The target was an M24 family metallopeptidase, with this sequence: MYDAVKHAQDAALARVKEGVSCKDVHNLVCDLFEDRGYETIRKGGKKGFLHSTGHGIGLNVHENPRVGDNDYVLKKGNVITIEPGLYEPGVGGVRLEDMVLVLKNGCENLTRFEKQLVLKPL

The starting design was a 63-residue minibinder: GWEIVFNMSFLMEDVALADRFVRDVNRAMREYSPEEAARRARALVEKYFPGSGIVVRLRVVPQ

Predicted structure:
Amino acid sequence: MYDAVKHAQDAALARVKEGVSCKDVHNLVCDLFEDRGYETIRKGGKKGFLHSTGHGIGLNVHENPRVGDNDYVLKKGNVITIEPGLYEPGVGGVRLEDMVLVLKNGCENLTRFEKQLVLKPL
Amino acid sequence: GWEIVFNMSFLMEDVALADRFVRDVNRAMREYSPEEAARRARALVEKYFPGSGIVVRLRVVPQ
Repeated sequence: MYDAVKHAQDAALARVKEGVSCKDVHNLVCDLFEDRGYETIRKGGKKGFLHSTGHGIGLNVHENPRVGDNDYVLKKGNVITIEPGLYEPGVGGVRLEDMVLVLKNGCENLTRFEKQLVLKPL
Repeated sequence: GWEIVFNMSFLMEDVALADRFVRDVNRAMREYSPEEAARRARALVEKYFPGSGIVVRLRVVPQ
């Protein structure tokens, strides 16, 4: 499970830049999990990947995109989380969460001081 | 509910080792109370990643 979550997070981080839609990032993560045989929120949401890939961080909630199934186009200056996770009953839940600044040609990872691995009992 | 959060300055790059660590922590989280699972998670950090500086926190999550 950790390997799959790390792989999906790495791919999502490499995709984030200005001009990329939130749906494109989210669908990439869902595709990678489904390719490895995990269920995603696109297929009923009972196990596997059960939430959006990320969300915006800031004082103005109306300018804070949800990195999920929507058409919002990322802009330079957005601060977002990238937090893919897998949740398997009887095994547990695993999530990796990074915070990034969206740039014109990529993103700057802001979590180099506090990367988070999150484990959840299931 | 609750969860255990591991804060670190690096990503666990040895994915096979990380998978074993995660499996052991998840087992502790199924078998023990939140406080006991967190204490065991701290011991597992020292076993798998000695001297790593990984910070372990128990977090209450709204339902």

The site combined a target strand around Gln116 to Leu119, neighbouring loops, and the N-terminal helix carrying Tyr2, Asp3 and Lys6. The binder's first strand paired with the target strand through backbone hydrogen bonds from binder Ile4 and Phe6. A binder loop then crossed to target Tyr2, and the binder's first helix lay over Tyr2 and Leu119. All structures and binding outcomes here were computed, and none was measured. Substitutions always refer to the binder.

## Variant 1

Trp2→Lys + Phe6→Thr appeared in the predictions to impair binding severely. In the first strand, Trp2 had rested against target Pro121, and Phe6 against target Leu117 and Leu119. The variant could not be placed reliably, plausibly because both aromatic rings gave way to polar side chains that cover less hydrophobic surface.

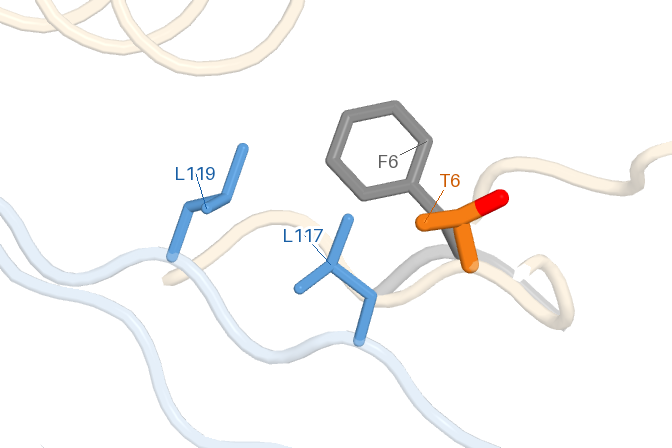
Phe6→Thr beside target Leu117 and Leu119, with the old side chain gray, the new one orange and target residues blue. Here and below, any dashes link polar atoms that lie close in one sampled model; the text counts only contacts that most of the models share.

## Variant 2

After Met8→Phe + Val22→Met, the binder showed a predicted loss in affinity. Loop residue Met8 had contacted target Lys115 and Leu117, and helical Val22 target Tyr2 and Leu119. No dependable complex emerged. Both replacements were hydrophobic but larger, so crowding was a possible cause.

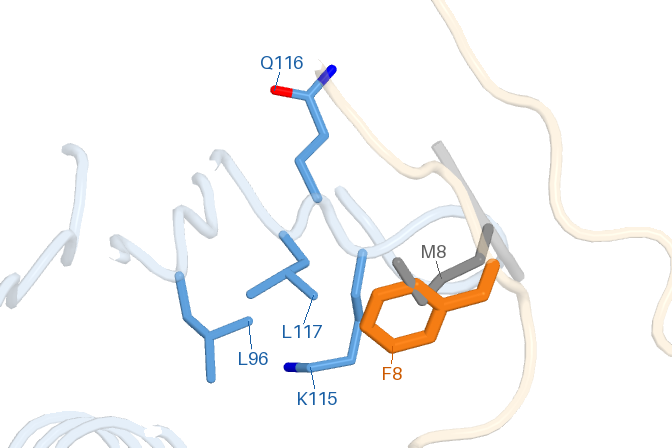
Met8→Phe near target Leu96, Lys115, Gln116 and Leu117.

## Variant 3

The Phe6→Lys + Ser9→Asp change decreased the binder's computed affinity and left its position uncertain. Ser9, in the loop, had only grazed target Arg112, whereas Phe6 had covered two target leucines. Putting a charge against those leucines seemed the likelier problem.

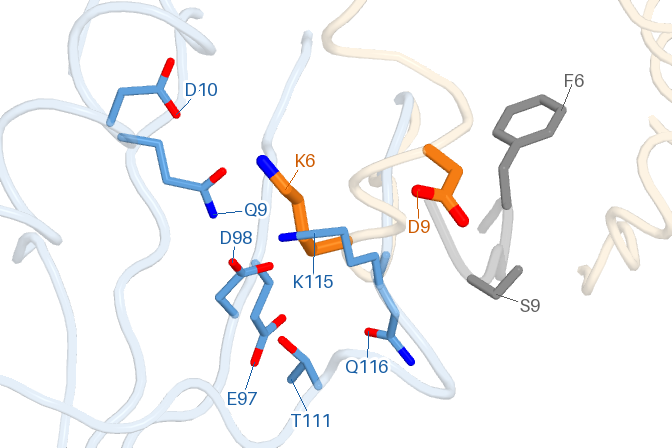
Phe6→Lys + Ser9→Asp laid onto the earlier pose, with target residues including Asp10, Lys115 and Gln116.

## Variant 4

With Met12→Leu, the modelled association seemed to hold, and the starting design remained the running best. Leucine kept this loop position's backbone hydrogen bond and side-chain contact with target Tyr2, as suits an exchange between similar hydrophobic residues. Binder Met8 lost its contact with target Leu117.

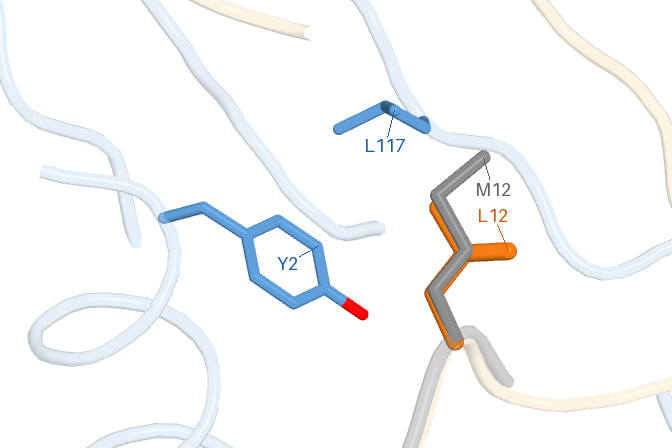
Met12→Leu beside target Tyr2 and Leu117.

## Variant 5

Met29→Asp + Arg59→Ala was predicted to leave the binder binding less tightly, with no well-defined placement. Helical Met29 had lain across target Leu119, Lys120 and Pro121, a largely nonpolar surface ill suited to a short carboxylate. Removing second-strand Arg59 might have eased repulsion from target Arg95, but any benefit was hidden.

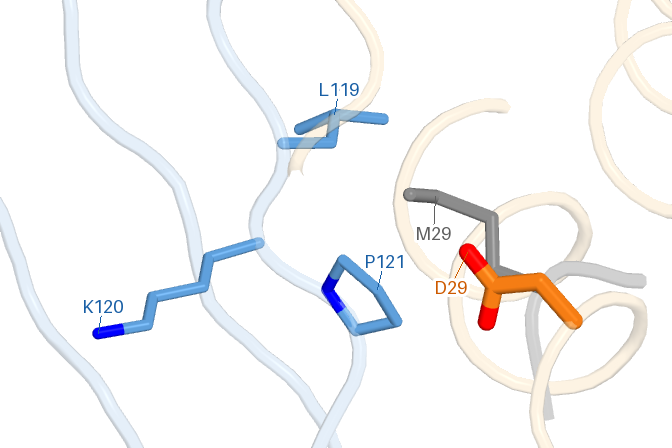
Met29→Asp near target Leu119, Lys120 and Pro121.

## Variant 6

Phe10→Ser + Val22→Pro appeared to impair predicted binding, and the complex was unresolved. Phe10, in the loop, had made no lasting target contact. Proline lacks the amide hydrogen that a helix needs, so at position 22 it may have distorted the surface facing target Tyr2 and Leu119.

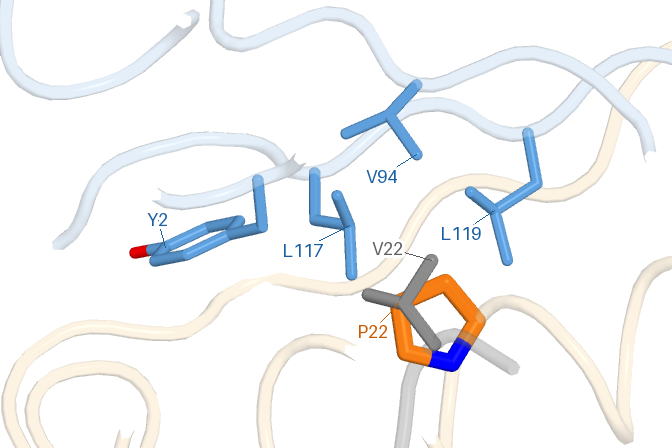
Val22→Pro among target Tyr2, Val94, Leu117 and Leu119.

## Variant 7

After Ala18→Tyr + Val25→Gly, computed affinity fell below that of the running best, and no trustworthy arrangement was found. In the helix, Ala18 had touched target Tyr2 and Val25 target Leu119. Tyrosine may have been too large for its space, while glycine removed a hydrophobic side chain and tends to loosen helices.

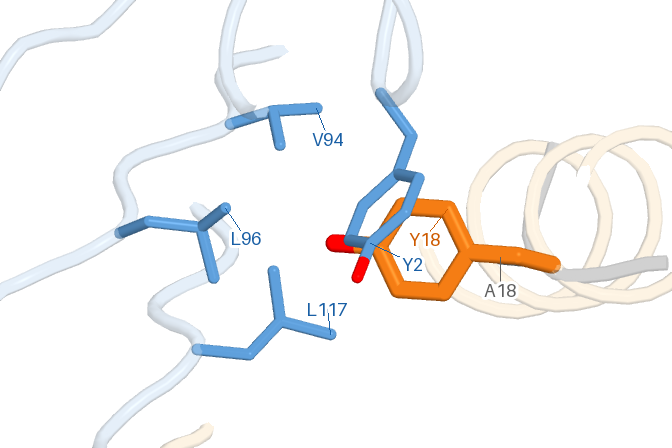
Ala18→Tyr laid onto the earlier pose, near target Tyr2, Val94, Leu96 and Leu117.

## Variant 8

The Ser9→Tyr + Phe10→Gln change did not appreciably alter predicted affinity and was not kept. Tyr9 leaned against target Glu114, while binder Met8 lost its side-chain contact with target Lys115. Gln10, like the phenylalanine, had no persistent target partner, suggesting that this position contributed little directly.

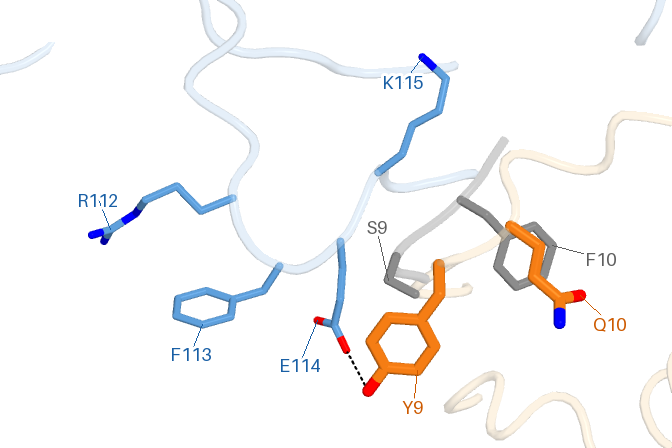
Ser9→Tyr + Phe10→Gln beside target Arg112 to Lys115.

## Variant 9

With Leu11→Asp, the computed association seemed to stay level, so the running best was unchanged. Loop residue Leu11 had touched target Lys6 and Lys115. Aspartate formed a salt bridge with Lys115 but gave up Lys6, and binder Met8 again lost its side-chain contact with Lys115. These changes may have cancelled out.

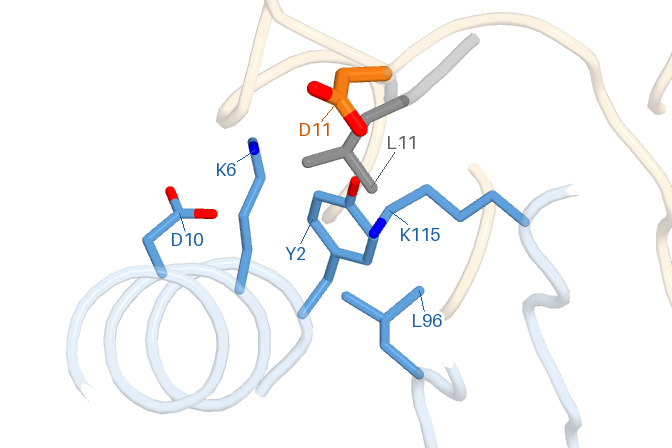
Leu11→Asp with target residues including Lys6 and Lys115.

## Variant 10

Glu3→Leu + Arg57→Lys probably left the binder binding less tightly, according to a prediction that could not settle its position. In the first strand, Glu3 had formed a salt bridge with target Arg95 and touched target Val118. Leucine could not supply that charge, a likelier explanation than the conservative change at second-strand Arg57, which lacked a regular target contact.

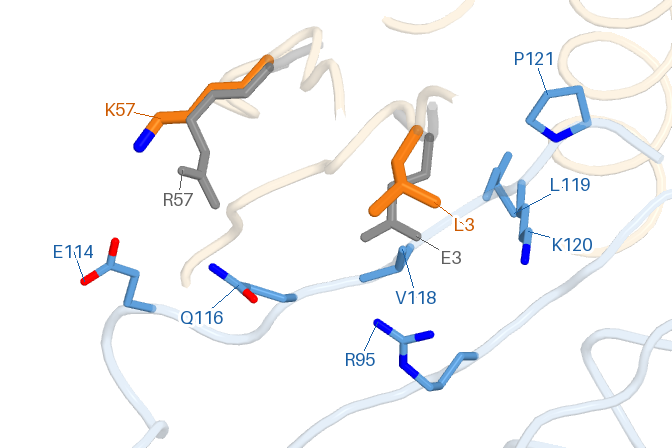
Glu3→Leu + Arg57→Lys with target residues including Arg95 and Val118.

## Variant 11

Glu3→Tyr + Glu13→Leu appeared to impair modelled binding, again without a reliable complex. The pair removed the acidic partners of two salt bridges, from Glu3 to target Arg95 and from loop residue Glu13 to target Lys6. This suggested that charge pairing mattered, although neither bridge was tested alone.

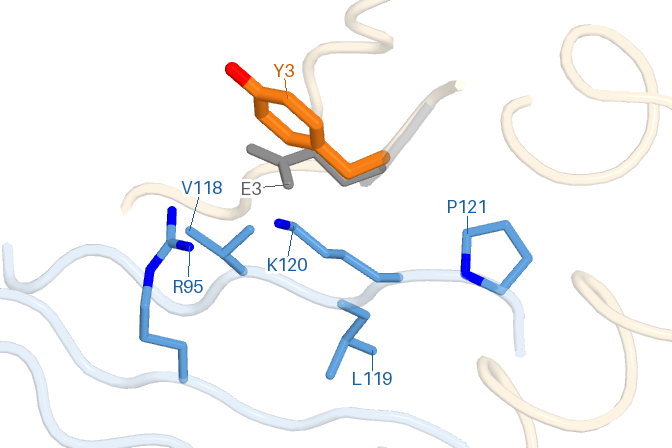
Glu3→Tyr near target Arg95 and Val118 to Pro121.

## Variant 12

After Asp19→Glu + Phe21→Glu, the binder showed a large predicted loss in affinity and could not be positioned with confidence. In the helix, Asp19 had hydrogen-bonded to the backbone of target Met1 and Tyr2, and Phe21 had just reached target Leu117. Replacing an aromatic ring with a charge was the more drastic change and may have disturbed the binder's own packing.

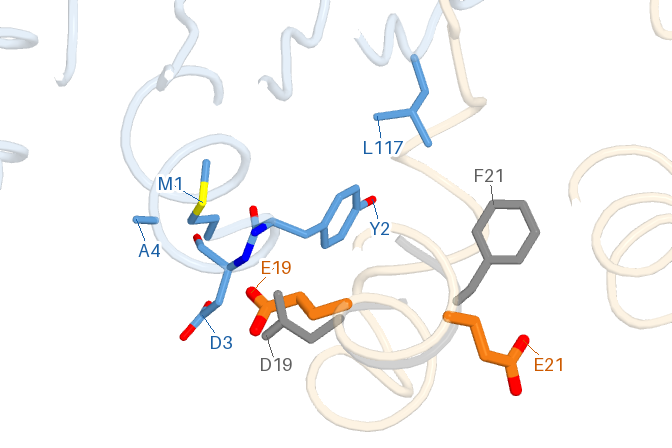
Asp19→Glu + Phe21→Glu laid onto the earlier pose, near target Met1 to Ala4 and Leu117.

## Variant 13

The Ser9→Gly + Ala18→Val change greatly increased predicted affinity, and this variant became the running best. Gly9 only brushed target Arg112, Phe113 and Lys115, and Val18 kept the contact with target Tyr2.

Elsewhere, binder Met12 gained contacts with target Leu96 and Lys115, and Val22 with target Leu117. Binder Met8 and Leu11 lost side-chain contacts with Lys115, and Asp19 its hydrogen bond to target Met1. Glycine may have let the loop settle differently, or valine may have filled the space beside Tyr2 better; their effects were not separated.

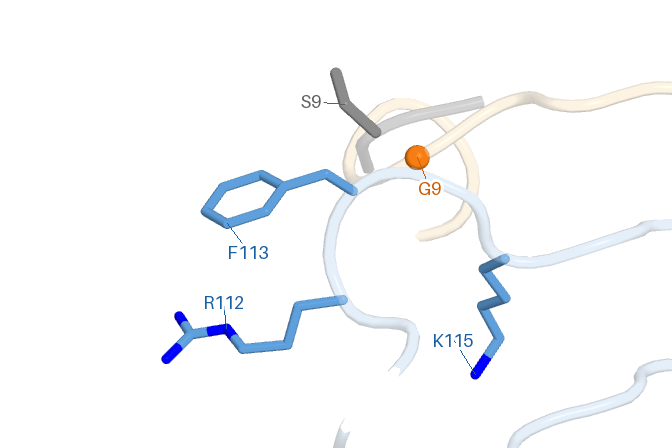
Ser9→Gly beside target Arg112, Phe113 and Lys115.

## Variant 14

With Asn7→Asp + Met12→Gln, the modelled association seemed to deteriorate sharply. Met12 had contacted target Tyr2, Leu96, Lys115 and Leu117, whereas polar Gln12 merely skimmed target Lys6, and binder Val22 lost Leu117. At the end of the first strand, Asp7 gained a hydrogen bond to target Gln116 but brought a like charge near target Glu114. Both the vacated hydrophobic patch and the repulsion could have contributed.

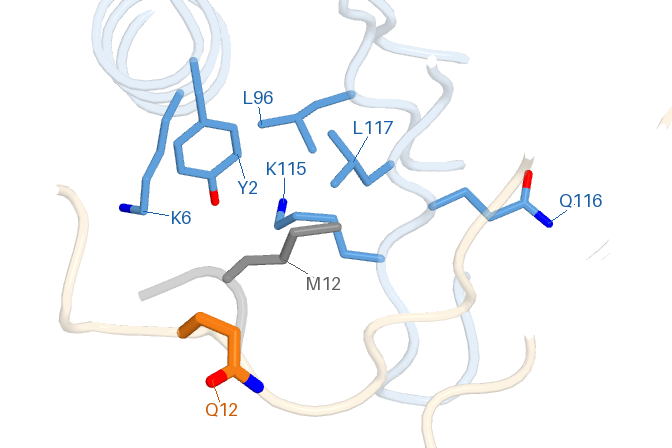
Met12→Gln with target residues including Tyr2, Leu96, Lys115 and Leu117.

## Variant 15

Asp19→Glu + Ala43→Glu was predicted to leave the binder binding more tightly, and both substitutions were carried forward. The longer Glu19 restored the hydrogen bond to the backbone of target Met1, while still touching Tyr2 and lying near the like-charged Asp3. Glu43, in the second helix, made no sustained target contact, so position 19 was the likelier, though unproven, source of the gain. This also cast further suspicion on Phe21→Glu in variant 12.

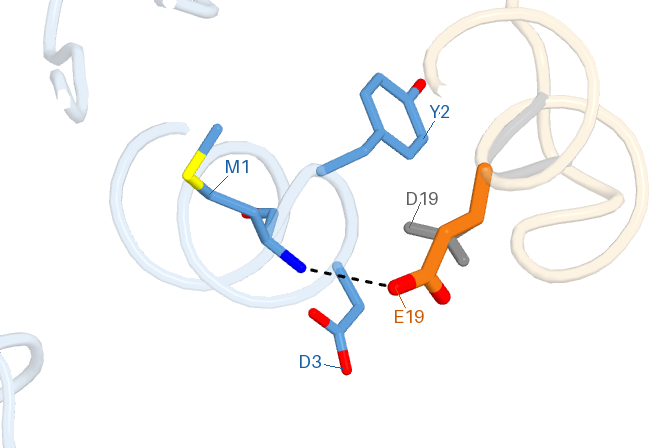
Asp19→Glu beside target Met1, Tyr2 and Asp3.

## Variant 16

Met12→Leu, made in the new running best, appeared to improve predicted binding and was kept. In that design, Met12 had only faint contact with target Tyr2 and Lys6. Leu12 made the backbone hydrogen bond to Tyr2 and nestled against Tyr2, Leu96, Lys115 and Leu117, while binder Asn7 gained a hydrogen bond to target Gln116. The same substitution had been neutral in variant 4, so the benefit of the branched, less flexible side chain apparently depended on the intervening changes.

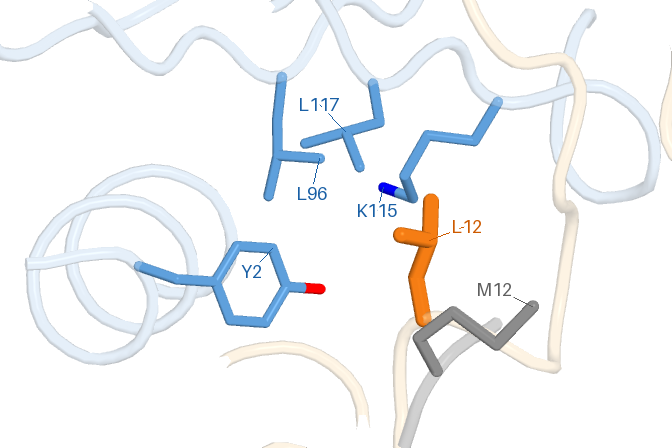
Met12→Leu among target Tyr2, Leu96, Lys115 and Leu117.

## Variant 17

After Glu19→Tyr, the binder showed a steep computed loss in affinity, and its placement became unreliable. This single substitution removed the carboxylate that had bonded to the backbone of target Met1. An acid probably suited the exposed amide groups and partial positive charge at the start of the target helix, despite nearby Asp3, and the bulky ring may also have fitted poorly.

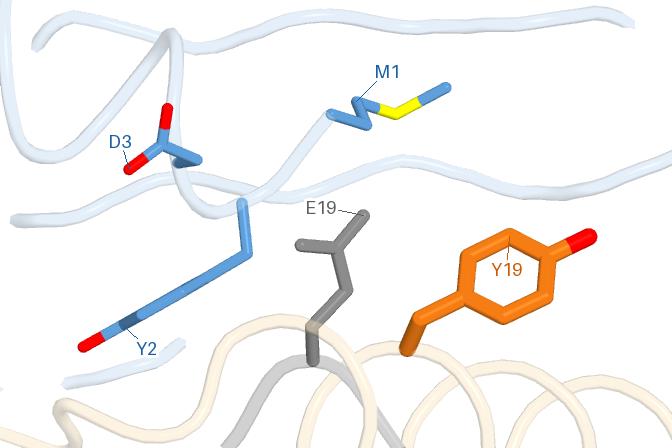
Glu19→Tyr beside target Met1, Tyr2 and Asp3.

## Variant 18

The Met8→Pro + Asn26→Asp change greatly decreased predicted affinity and gave no credible complex. Met8 had touched target Leu117 and formed a backbone hydrogen bond with target Lys115, which proline could have disrupted. Helical Asn26 had lightly contacted target Met1, Val91 to Val94 and Leu119, where a charge may have found little compensation.

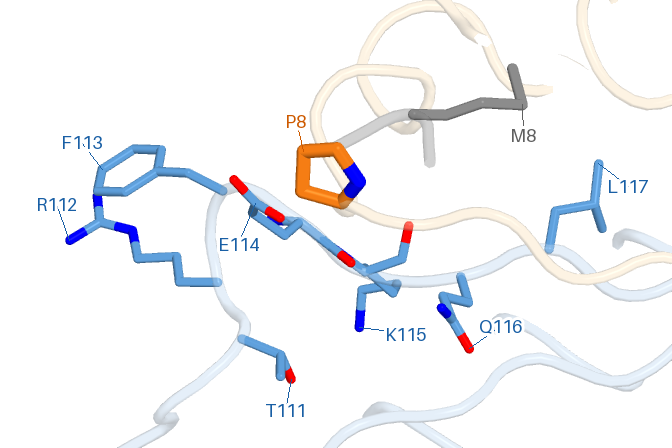
Met8→Pro laid onto the earlier pose, along target Thr111 to Leu117.

## Variant 19

With Gly9→Glu + Val22→Leu, the modelled association seemed to deteriorate greatly, leaving the binder's position in doubt. Gly9 had lain alongside target Arg112 to Lys115, and glutamate may have restricted the loop or been repelled by Glu114. Val22 had sat against target Leu117 and Leu119, where leucine may have been too large.

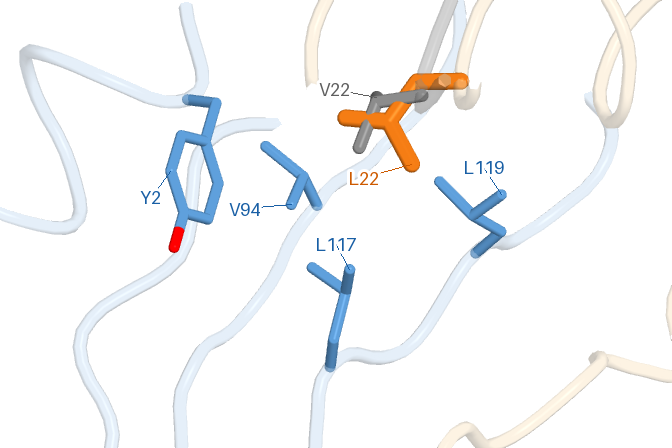
Val22→Leu among target Tyr2, Val94, Leu117 and Leu119.

## Final design and target preferences

The best design was variant 16, carrying Ser9→Gly + Met12→Leu + Ala18→Val + Asp19→Glu + Ala43→Glu. Its interface was modelled with confidence, and it was predicted to bind far better than the starting design.

Its sequence was: GWEIVFNMGFLLEDVALVERFVRDVNRAMREYSPEEAARRARELVEKYFPGSGIVVRLRVVPQ

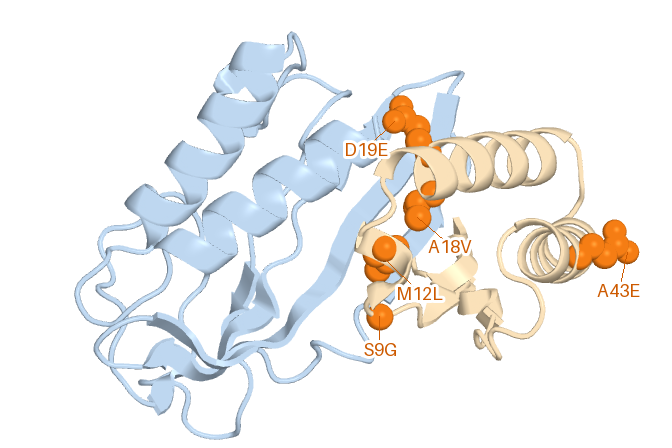
The whole final complex, with the target pale blue, the binder pale orange and side chains differing from the start as orange spheres.

The predictions favored a binder that paired with the target backbone at Lys115, Leu117 and Leu119, through binder Met8, Phe6 and Ile4, and covered the adjoining nonpolar surface. Binder Phe6, Phe21, Val22 and Val25 covered target Leu117 and Leu119, while Trp2 and Met29 reached target Pro121. Around target Tyr2, the favored side chains were hydrophobic and of moderate size, with leucine at position 12 and valine at 18, accompanied by glycine at loop position 9.

Acidic binder residues were favored where they had defined partners: Glu3 with target Arg95, Glu13 with target Lys6, and Glu19 at the start of the target helix. Positions 10 and 11 tolerated polar replacements in the starting design.

The predictions disfavored tyrosine at position 19. On the weaker evidence of paired substitutions, they also argued against polar or charged residues at 2, 6, 12, 21 and 29, larger side chains at 8 and 22, tyrosine at 18, proline at 8 or 22, and the loss of the acids at 3 and 13.